The target is a bacterial Trp-rich protein of the TIGR02450 family. Its binding site spans strands and loops, combining tryptophans and other nonpolar side chains with a run of charged residues.

Target sequence: MQSRHKHFSKKLFEINSNWTSIQNIEGWNHYRIASRRKTDAGKLELELMAVCDREIRIWIPRASLRDPEQWRPGWIDPKAQD

The binder is an antibody Fv with the starting sequence: VH: QVQLQESGPGLVKPSETLSLTCTVSGFPVGEGMSHWVRQAPGKGLEWLGVIFGATYTEYNTPFTSRLTISVDTSKNQFSLKLSSVTAADTAVYYCARSDAEFNYHWGQGTLVTVSS VL: EIVLTQSPDFQSVTPKEKVTITCRASQSVSNYLHWYQQKPDQSPKLLIKHATTLMSGIPSRFSGSGSGTDFTLTINSLEAEDAATYYCQQILKIPETFGQGTKLEIK

A model of the two together, with the target as the first chain:
């Protein structure tokens, strides 16, 4: 079983860092971190903004970005396989 | 400093393909948003499309069948190809890069004339 | 597509007077609007980002206001060097669009 975990630099979780979702979300795959929050339950969440439509905003757990089946760092073609 | 410079033929025949290259210095082309914008003589600015990084493109609707934007990371360049040109495609073509705040850094512009 | 309509198309202005240029968006763009100055044979120059933020190096006589659908660029005490064409640009969503332009001339 091949590991899909990567060690990410801290810069990848900063505001304005670029990310690609593997699944199309709200019509888009290319996102940028716009803000962050802590939920009432104390979980850290990131607001991701679609780069082609700034009205499209989603909140995800910060931990989700470490799952390569959900997210990849940078703006890549989500259909292209490594 | 970020600098962008367009290059390519200034004259293209109708029905042929207009091809331009933008050479970028001061940042890696594959890590940003690279745009093409044009301005017909005496007219306003028209956004043509964008490439995110090196592979993902979005084109303005009238150009989706004719426009290709691509990146060559080894030369730090991005390119425009516009097929089946007519006189209506005569314009000054600008390459541009936008940062995280969508501030455009513009090239100098290059006039392309479509004429027999 | 978001259409931006500028007013006026053309204005001839005496130096030191106040100039107001408007930009109306066909739908709300929040504050995602830029203002550019373009002189003949030059690329556009960003004056104001996000409706109100003056870019570094731009004279303080330039200011921007508005949000949503109605935006204004103001030149408070026009200088001769301000003769140019001015464009608004929405950056809310693609396709990014520009207003048709406002040409300012000096009397």
């Amino acid at each position: 079983m091949q590991s899909r975990h990567k060690h990410f630099s801290k810069k990848l979780f900063e505001i304005n860092s670029n990310w690609t979702s593997i699944q199309n979300i709200e019509g888009w795959n290319h996102y940028r971190i716009a803000s962050r929050r802590k939920t009432d339950a104390g979980k850290l969440e990131l607001e991701l903004m679609a780069v082609c439509d700034r009205e499209i905003r989603i909140w995800i757990p910060r931990a989700s970005l470490r799952d390569p089946e959900q997210w990849r760092p940078g703006w890549i073609d989500p259909k292209a396989q490594d | 400093q970020v600098q962008l410079q367009e290059s390519g033929p200034g004259l293209v025949k109708p029905s042929e393909t207009l091809s331009l290259t933008c050479t970028v210095s001061g940042f890696p082309v594959g890590e940003g948003m690279s745009h093409w914008v044009r301005q017909a003589p005496g007219k306003g600015l028209e956004w043509l499309g964008v490439i995110f990084g090196a592979t993902y493109t979005e084109y303005n609707t009238p150009f989706t069948s004719r426009l290709t934007i691509s990146v060559d990371t080894s030369k730090n360049q991005f390119s425009l190809k516009l097929s089946s040109v007519t006189a209506a495609d005569t314009a000054v073509y600008y390459c541009a890069r936008s940062d995280a705040e969508f501030n455009y850094h513009w090239g100098q512009g290059t006039l392309v004339t479509v004429s027999s | 597509e978001i259409v931006l309509t500028q007013s006026p198309d053309f204005q001839s202005v005496t130096p030191k007077e106040k100039v107001t240029i408007t930009c109306r968006a066909s739908q709300s763009v929040s504050n995602y609007l830029h203002w550019y100055q373009q002189k003949p044979d030059q690329s556009p120059k960003l004056l104001i980002k996000h409706a109100t933020t003056l870019m570094s190096g731009i004279p303080s006589r330039f200011s921007g206001s508005g949000s949503g659908t109605d935006f204004t660029l103001t030149i408070n005490s026009l200088e001769a060097e301000d003769a140019a064409t001015y464009y608004c640009q929405q950056i809310l969503k693609i396709p990014e669009t520009f207003g048709q332009g406002t040409k300012l001339e000096i009397k």

Numbering is sequential along each chain and follows no antibody scheme. Binder residues are labelled heavy or light, and all others belong to the target. Every structure and effect described here comes from computation, and none from experiment.

At the start, heavy Met33 in CDR-H1 and heavy Phe52 in CDR-H2 rest against Trp75, with the latter also covering Val51 and Cys52. Heavy Tyr56 lies against His30, and CDR-H3 reaches Asn16, Arg32 and Arg54. The light chain's CDR-L3 follows the target loop from Cys52 to Glu55.

Round 1 combines light Leu92Tyr and light Lys93Gly, and predicted affinity is far lower than for the starting design, which remains the current lead. The original leucine pairs its backbone with that of Arg54, while the lysine forms salt bridges with Asp53 and Glu55. The variant cannot be placed reliably on the target, so its contacts are unknown. Added bulk beside a flexible glycine may unsettle CDR-L3, but neither mutation can be blamed alone.

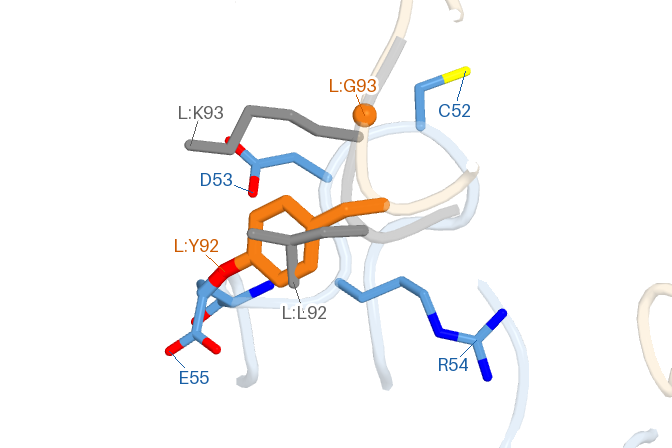
Light Leu92Tyr and Lys93Gly beside target Cys52, Asp53, Arg54 and Glu55, with old side chains in gray, new ones in orange and target residues in blue. Only one of the repeated predictions is pictured each time, with dashes for its possible hydrogen bonds; the description keeps to bonds found in a majority of the models.

In round 2, heavy Tyr56His with light Leu92Glu underperforms the current lead in silico. The histidine still lies against His30. The glutamate keeps the backbone hydrogen bond to Arg54, but replaces leucine's packing against Glu55 with a negative charge near both Asp53 and Glu55. Repulsion is a plausible cause, although the mutations are not tested separately.

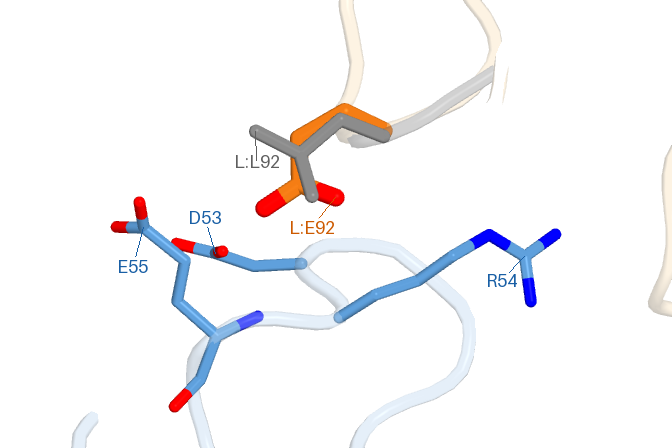
Light Leu92Glu with target Asp53, Arg54 and Glu55.

Round 3 introduces heavy Thr55Arg and heavy Glu58Trp, leaving predicted affinity about the same. The threonine's hydrogen bond to the Asp77 backbone gives way to a salt bridge between arginine and Asp77, perhaps an even trade. The glutamate only grazes Trp28 and Cys52, and the larger tryptophan finds no lasting contact. Neither mutation is kept.

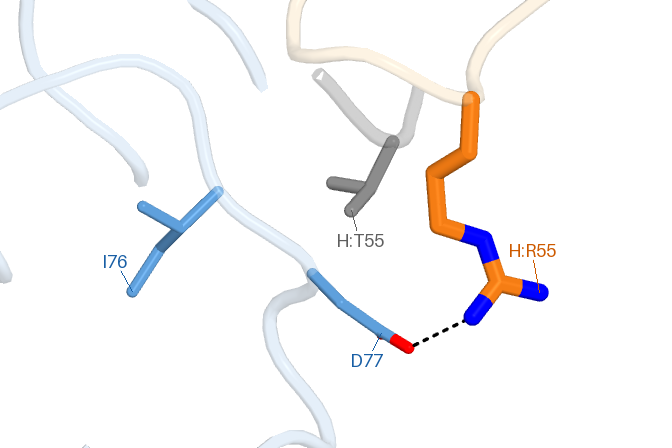
Heavy Thr55Arg with target Ile76 and Asp77.

Heavy Tyr56Asn and light Tyr32Thr, in round 4, are predicted to be tolerated but bring no gain, so the current lead stands. Asparagine maintains the contact with His30. In CDR-L1, threonine still meets Arg54 but lacks the tyrosine's hydrogen bond to Arg57. Neither aromatic ring seems essential, though new CDR-H2 packing against Trp28, His30 and Ile76 may mask a cost.

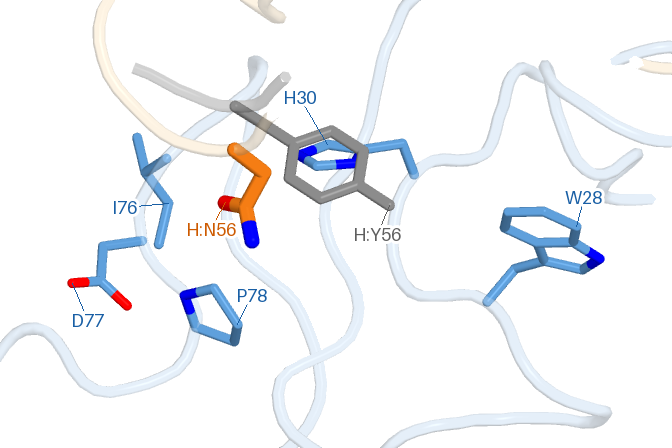
Heavy Tyr56Asn among target Trp28, His30, Ile76, Asp77 and Pro78.

Round 5 pairs heavy Tyr56Gln with heavy Glu58His and yields a better predicted binder, which becomes the current lead. Glutamine preserves the packing against His30 and adds hydrogen bonds to Asn29 and His30. Histidine settles against Trp28, which the glutamate hardly reaches. Nearby, heavy Phe52 gains contact with His30. A closer fit across CDR-H2 probably explains the result, with either mutation or both contributing.

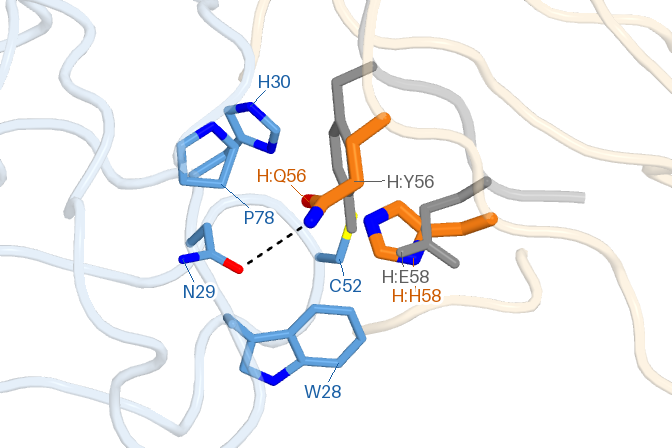
Heavy Tyr56Gln and Glu58His with target Trp28, Asn29, His30, Cys52 and Pro78.

In round 6, heavy Phe52Leu alone outperforms the current lead in silico and is carried forward. Leucine touches the same residues as phenylalanine: His30, Val51, Cys52 and Trp75. Around it, the heavy Glu31 backbone gains a hydrogen bond to Asn18 and heavy Thr55 bonds to the Asp77 backbone, while heavy Gln56 loses its bond to His30. The smaller, branched side chain may cover this largely nonpolar patch while letting neighbouring loops sit more comfortably.

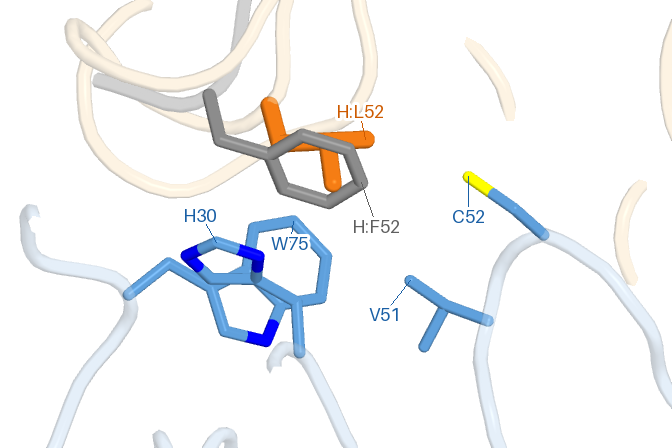
Heavy Phe52Leu with target His30, Val51, Cys52 and Trp75.

Round 7 tests heavy Gly53Ser with light Lys93Asn, a pair that is predicted to be damaging and is dropped. Where glycine only brushes Trp75, serine contacts Ile76 and hydrogen-bonds to Asp77, but heavy Thr55 loses its packing against Trp75 and Ile76. The asparagine stays against Asp53 without the lysine's salt bridges. Either the rearranged CDR-H2 contacts or the lost charge could be responsible.

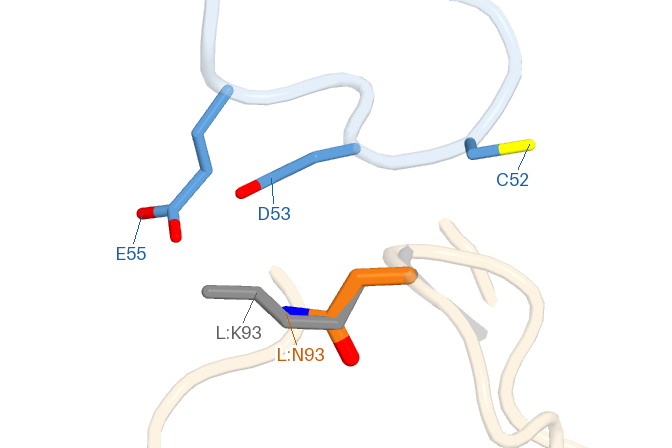
Light Lys93Asn with target Cys52, Asp53 and Glu55.

Heavy Met33Tyr, in round 8, gives a far poorer predicted binder and is discarded. Methionine rests against Val51 and Trp75; tyrosine retains these, reaches Cys52 and hydrogen-bonds to His30. However, the binder shifts on the target, heavy Leu52 loses His30 and Val51, and heavy Glu31 loses its bond to Asn18. The rigid ring appears too large for this space, gaining contacts at its neighbours' expense.

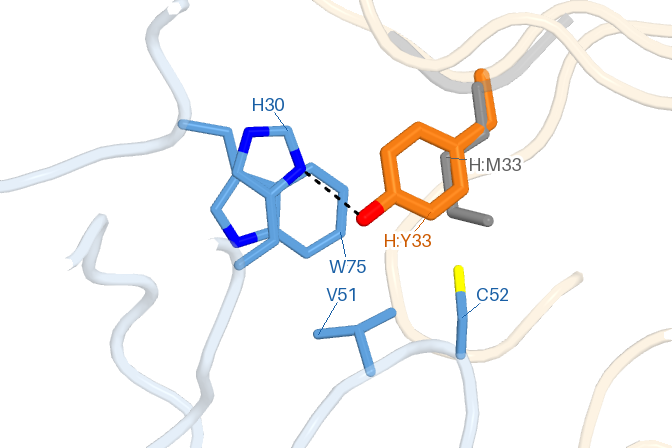
Heavy Met33Tyr with target His30, Val51, Cys52 and Trp75, the old binder superimposed on the new pose.

With heavy Thr55Ser and heavy Phe102Asp in round 9, predicted affinity is essentially unchanged, and the current lead stays. Serine remains against Ile76 and hydrogen-bonds to the backbone of Trp75 instead of Asp77. In CDR-H3, aspartate replaces the ring's packing against Met49 and Arg54 with a salt bridge to Arg54. Light Glu96 loses its own bridge to that arginine, so the new pairing may merely substitute for the old.

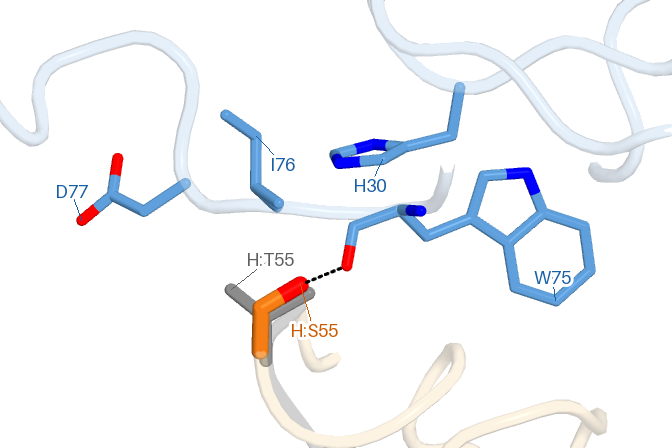
Heavy Thr55Ser with target His30, Trp75, Ile76 and Asp77.

Round 10 brings heavy Leu52Tyr and light Ile91Phe, which together underperform in silico and are not kept. Tyrosine retains leucine's packing partners and adds a hydrogen bond to His30, but heavy Thr55 loses contacts with Trp75, Ile76 and Asp77. Light residue 91 bonds to Arg54 through its backbone with either side chain. This suggests that the bulkier tyrosine disturbs CDR-H2, without excluding a cost from the phenylalanine.

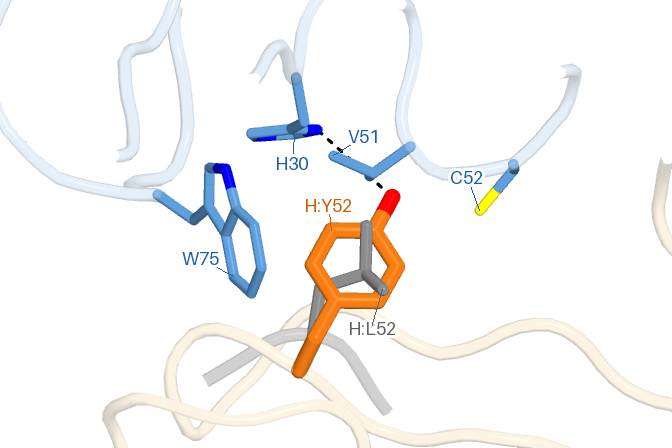
Heavy Leu52Tyr with target His30, Val51, Cys52 and Trp75.

For heavy Leu52Glu with light Ile91Ala, in round 11, predicted affinity is lower, and the current lead is retained. Glutamate hydrogen-bonds to His30 but gives up leucine's contact with Val51, while alanine preserves the backbone bond to Arg54. Moving a carboxylate out of water and against nonpolar residues is generally costly, and that may outweigh the new hydrogen bond.

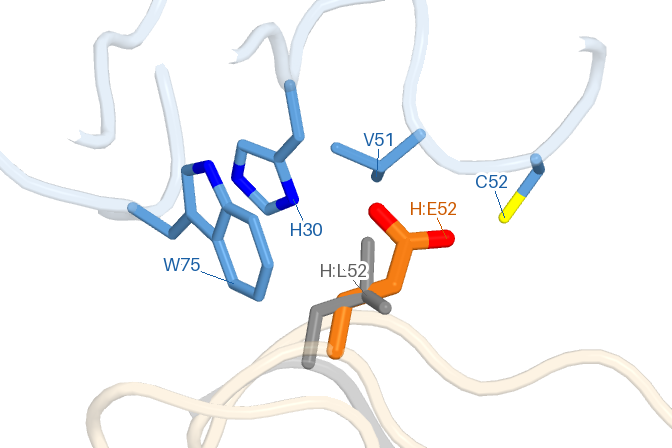
Heavy Leu52Glu with target His30, Val51, Cys52 and Trp75.

Round 12 joins heavy Phe102Trp to light Lys93Asn; the variant matches the current lead in silico and is not adopted. Tryptophan only skims Arg54, where phenylalanine lies against both Met49 and Arg54. Asparagine again touches Asp53 without bridging to it or to Glu55. Those salt bridges therefore seem dispensable, which points toward heavy Gly53Ser as the likelier problem in round 7.

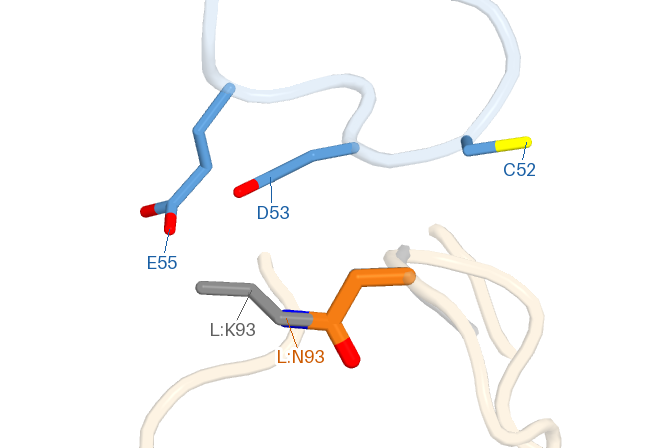
Light Lys93Asn beside target Cys52, Asp53 and Glu55.

In round 13, heavy Glu31Tyr and heavy Leu52Tyr make a poorer predicted binder and are set aside. Heavy Tyr31 loses the backbone bond to Asn18 and has no stable target contact. Heavy Tyr52 hydrogen-bonds to His30, and heavy Thr55 sheds the same contacts as in round 10. The repeated pattern suggests that tyrosine suits heavy position 52 less well than leucine, although it is never tested alone.

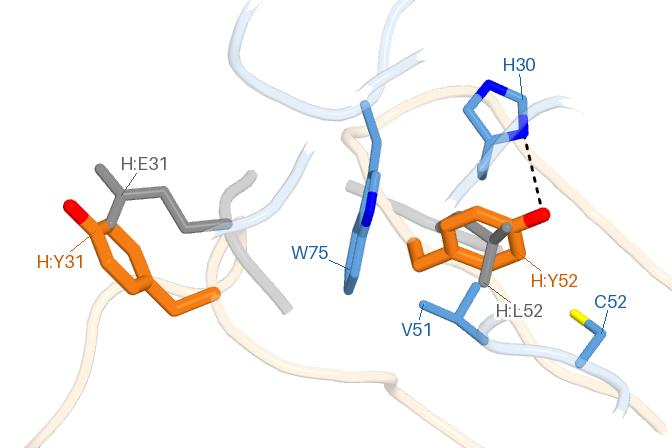
Heavy Leu52Tyr and Glu31Tyr with target His30, Val51, Cys52 and Trp75.

Heavy Gln56Ile and heavy Phe102Gly, in round 14, are predicted to be advantageous, and the variant becomes the current lead. Isoleucine extends glutamine's packing from His30 to Ile76 and Asp77, as heavy Thr55 loses contacts there. Glycine gives up Met49 and scarcely meets Arg54, yet heavy Ala100 now nestles against Asn16 and Arg32 and bonds to Arg54 through its backbone. Broader nonpolar packing, a more flexible CDR-H3, or both could account for the gain.

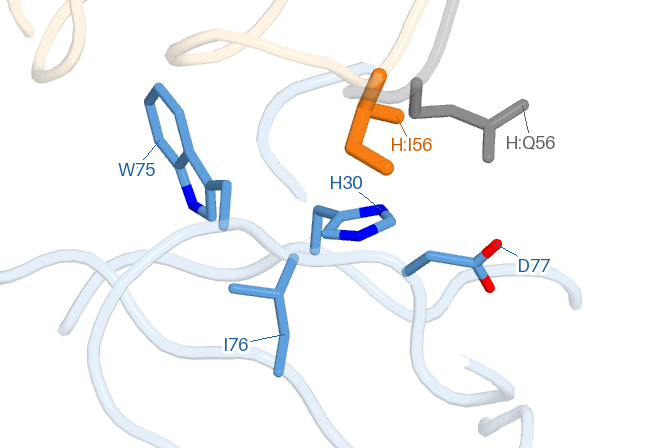
Heavy Gln56Ile with target His30, Trp75, Ile76 and Asp77.

Round 15 combines heavy Glu101Tyr and light Lys93Ile, with no clear change in predicted affinity, and neither is kept. The tyrosine hydrogen-bonds to Asn16, replacing the glutamate's marginal contact with Arg54. Isoleucine stays against Asp53 but cannot form salt bridges. The effects may cancel, or packing may matter more than charge at light position 93, as round 12 also suggests.

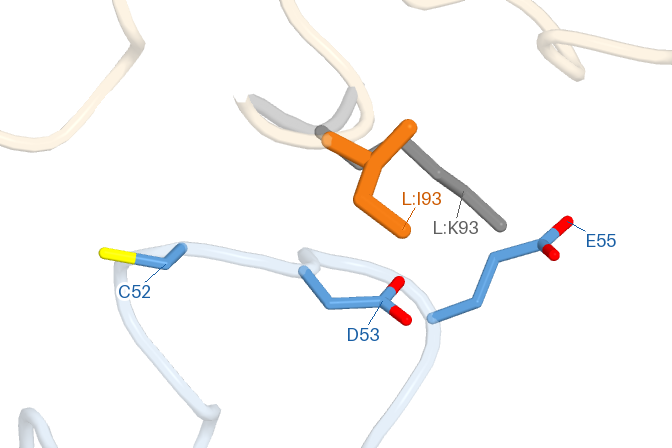
Light Lys93Ile with target Cys52, Asp53 and Glu55.

In round 16, light Leu92Asn performs on a par with the current lead in silico and does not replace it. The backbone pairing with Arg54 survives, though the packing against that residue goes. Asparagine and the light Ser30 backbone gain hydrogen bonds to Glu55, while light Lys93 loses its salt bridge there. A neutral polar side chain seems acceptable beside this acidic stretch.

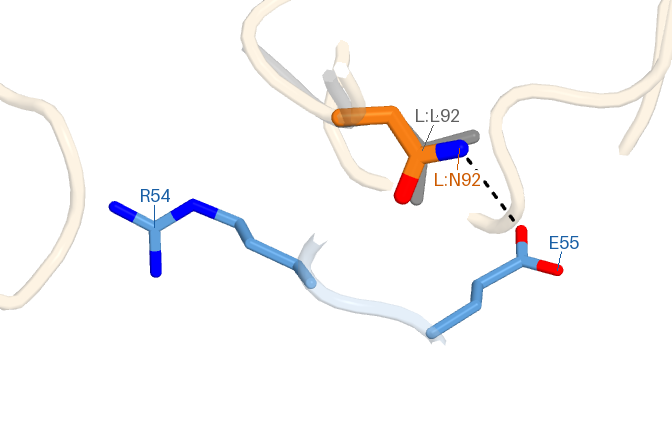
Light Leu92Asn with target Arg54 and Glu55.

Heavy Ala100Ser, in round 17, is predicted to be tolerated without benefit, so alanine stays. Serine keeps the packing against Asn16 and Arg32 and the backbone bond to Arg54, and adds a hydrogen bond to Asn16. That bond may only repay the hydroxyl's lost interactions with water.

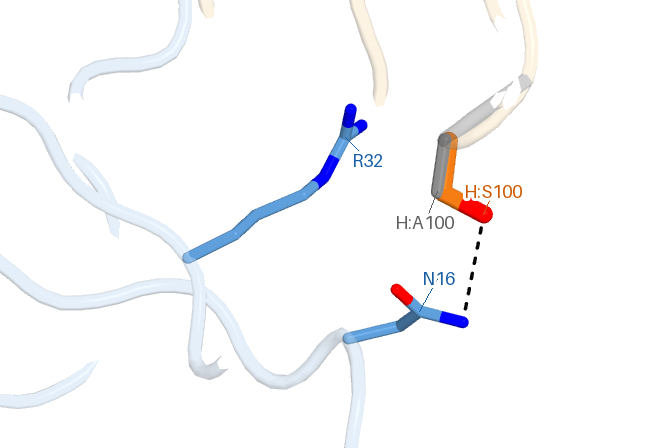
Heavy Ala100Ser with target Asn16 and Arg32.

Round 18 tests heavy Met33Ala, and predicted affinity is about level, leaving the current lead in place. Alanine hardly reaches Trp75, against which methionine packs. Heavy Leu52 also loses Cys52, while heavy His58 gains contact with Trp28. These contacts do not fully explain why the loss costs so little, but alongside round 8 they suggest that this position accepts trimming more readily than added bulk.

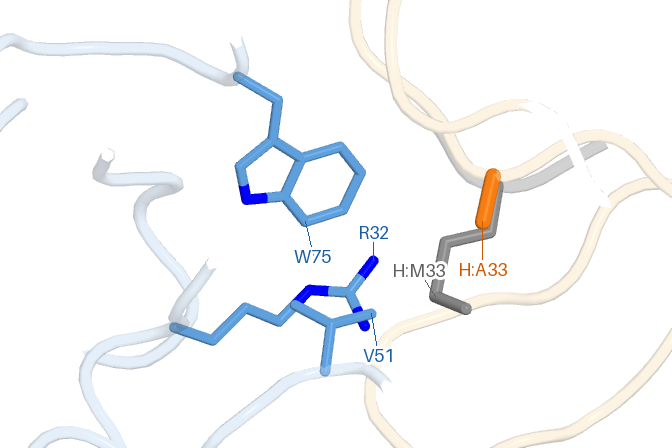
Heavy Met33Ala with target Arg32, Val51 and Trp75.

The best design overall is the one from round 14, a far better predicted binder than the start, with a confidently modelled interface. It carries heavy Phe52Leu, Tyr56Ile (by way of glutamine), Glu58His and Phe102Gly, and its light chain is unchanged.

Its sequence is: VH: QVQLQESGPGLVKPSETLSLTCTVSGFPVGEGMSHWVRQAPGKGLEWLGVILGATITHYNTPFTSRLTISVDTSKNQFSLKLSSVTAADTAVYYCARSDAEGNYHWGQGTLVTVSS VL: EIVLTQSPDFQSVTPKEKVTITCRASQSVSNYLHWYQQKPDQSPKLLIKHATTLMSGIPSRFSGSGSGTDFTLTINSLEAEDAATYYCQQILKIPETFGQGTKLEIK

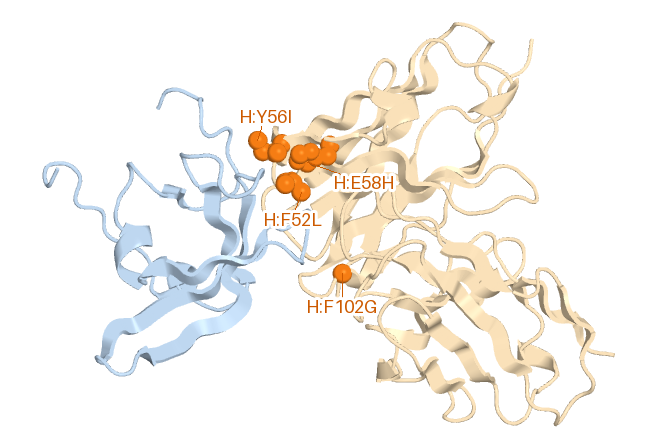
The whole final complex, with the target in pale blue, the binder in pale orange and side chains that differ from the start as orange spheres.

The predictions favor compact nonpolar side chains in CDR-H2. Leucine at heavy 52, covering His30, Val51, Cys52 and Trp75, has the most direct support. Isoleucine at heavy 56, spanning His30, Ile76 and Asp77, is favored only as part of a pair, as are histidine at heavy 58 and glycine at heavy 102. Methionine or alanine serves at heavy 33 near Trp75, and alanine or serine fits at heavy 100 against Asn16 and Arg32.

On the light chain, the favored designs hold Arg54 and Cys52 through backbone hydrogen bonds from light 91, 92 and 94, with light Ile94 against Trp28 and light Tyr32 against Arg54. Light 92 accepts leucine or asparagine, and light 93 appears able to lose its charge while still touching Asp53.

The clearest thing to avoid is a bulky ring such as tyrosine at heavy 33. Paired mutations also argue against tyrosine or glutamate at heavy 52, serine at heavy 53, an acid at light 92, and light Tyr92 together with light Gly93. Across this site, the predictions favor a fit that preserves the surrounding interface over an extra hydrogen bond or salt bridge alone.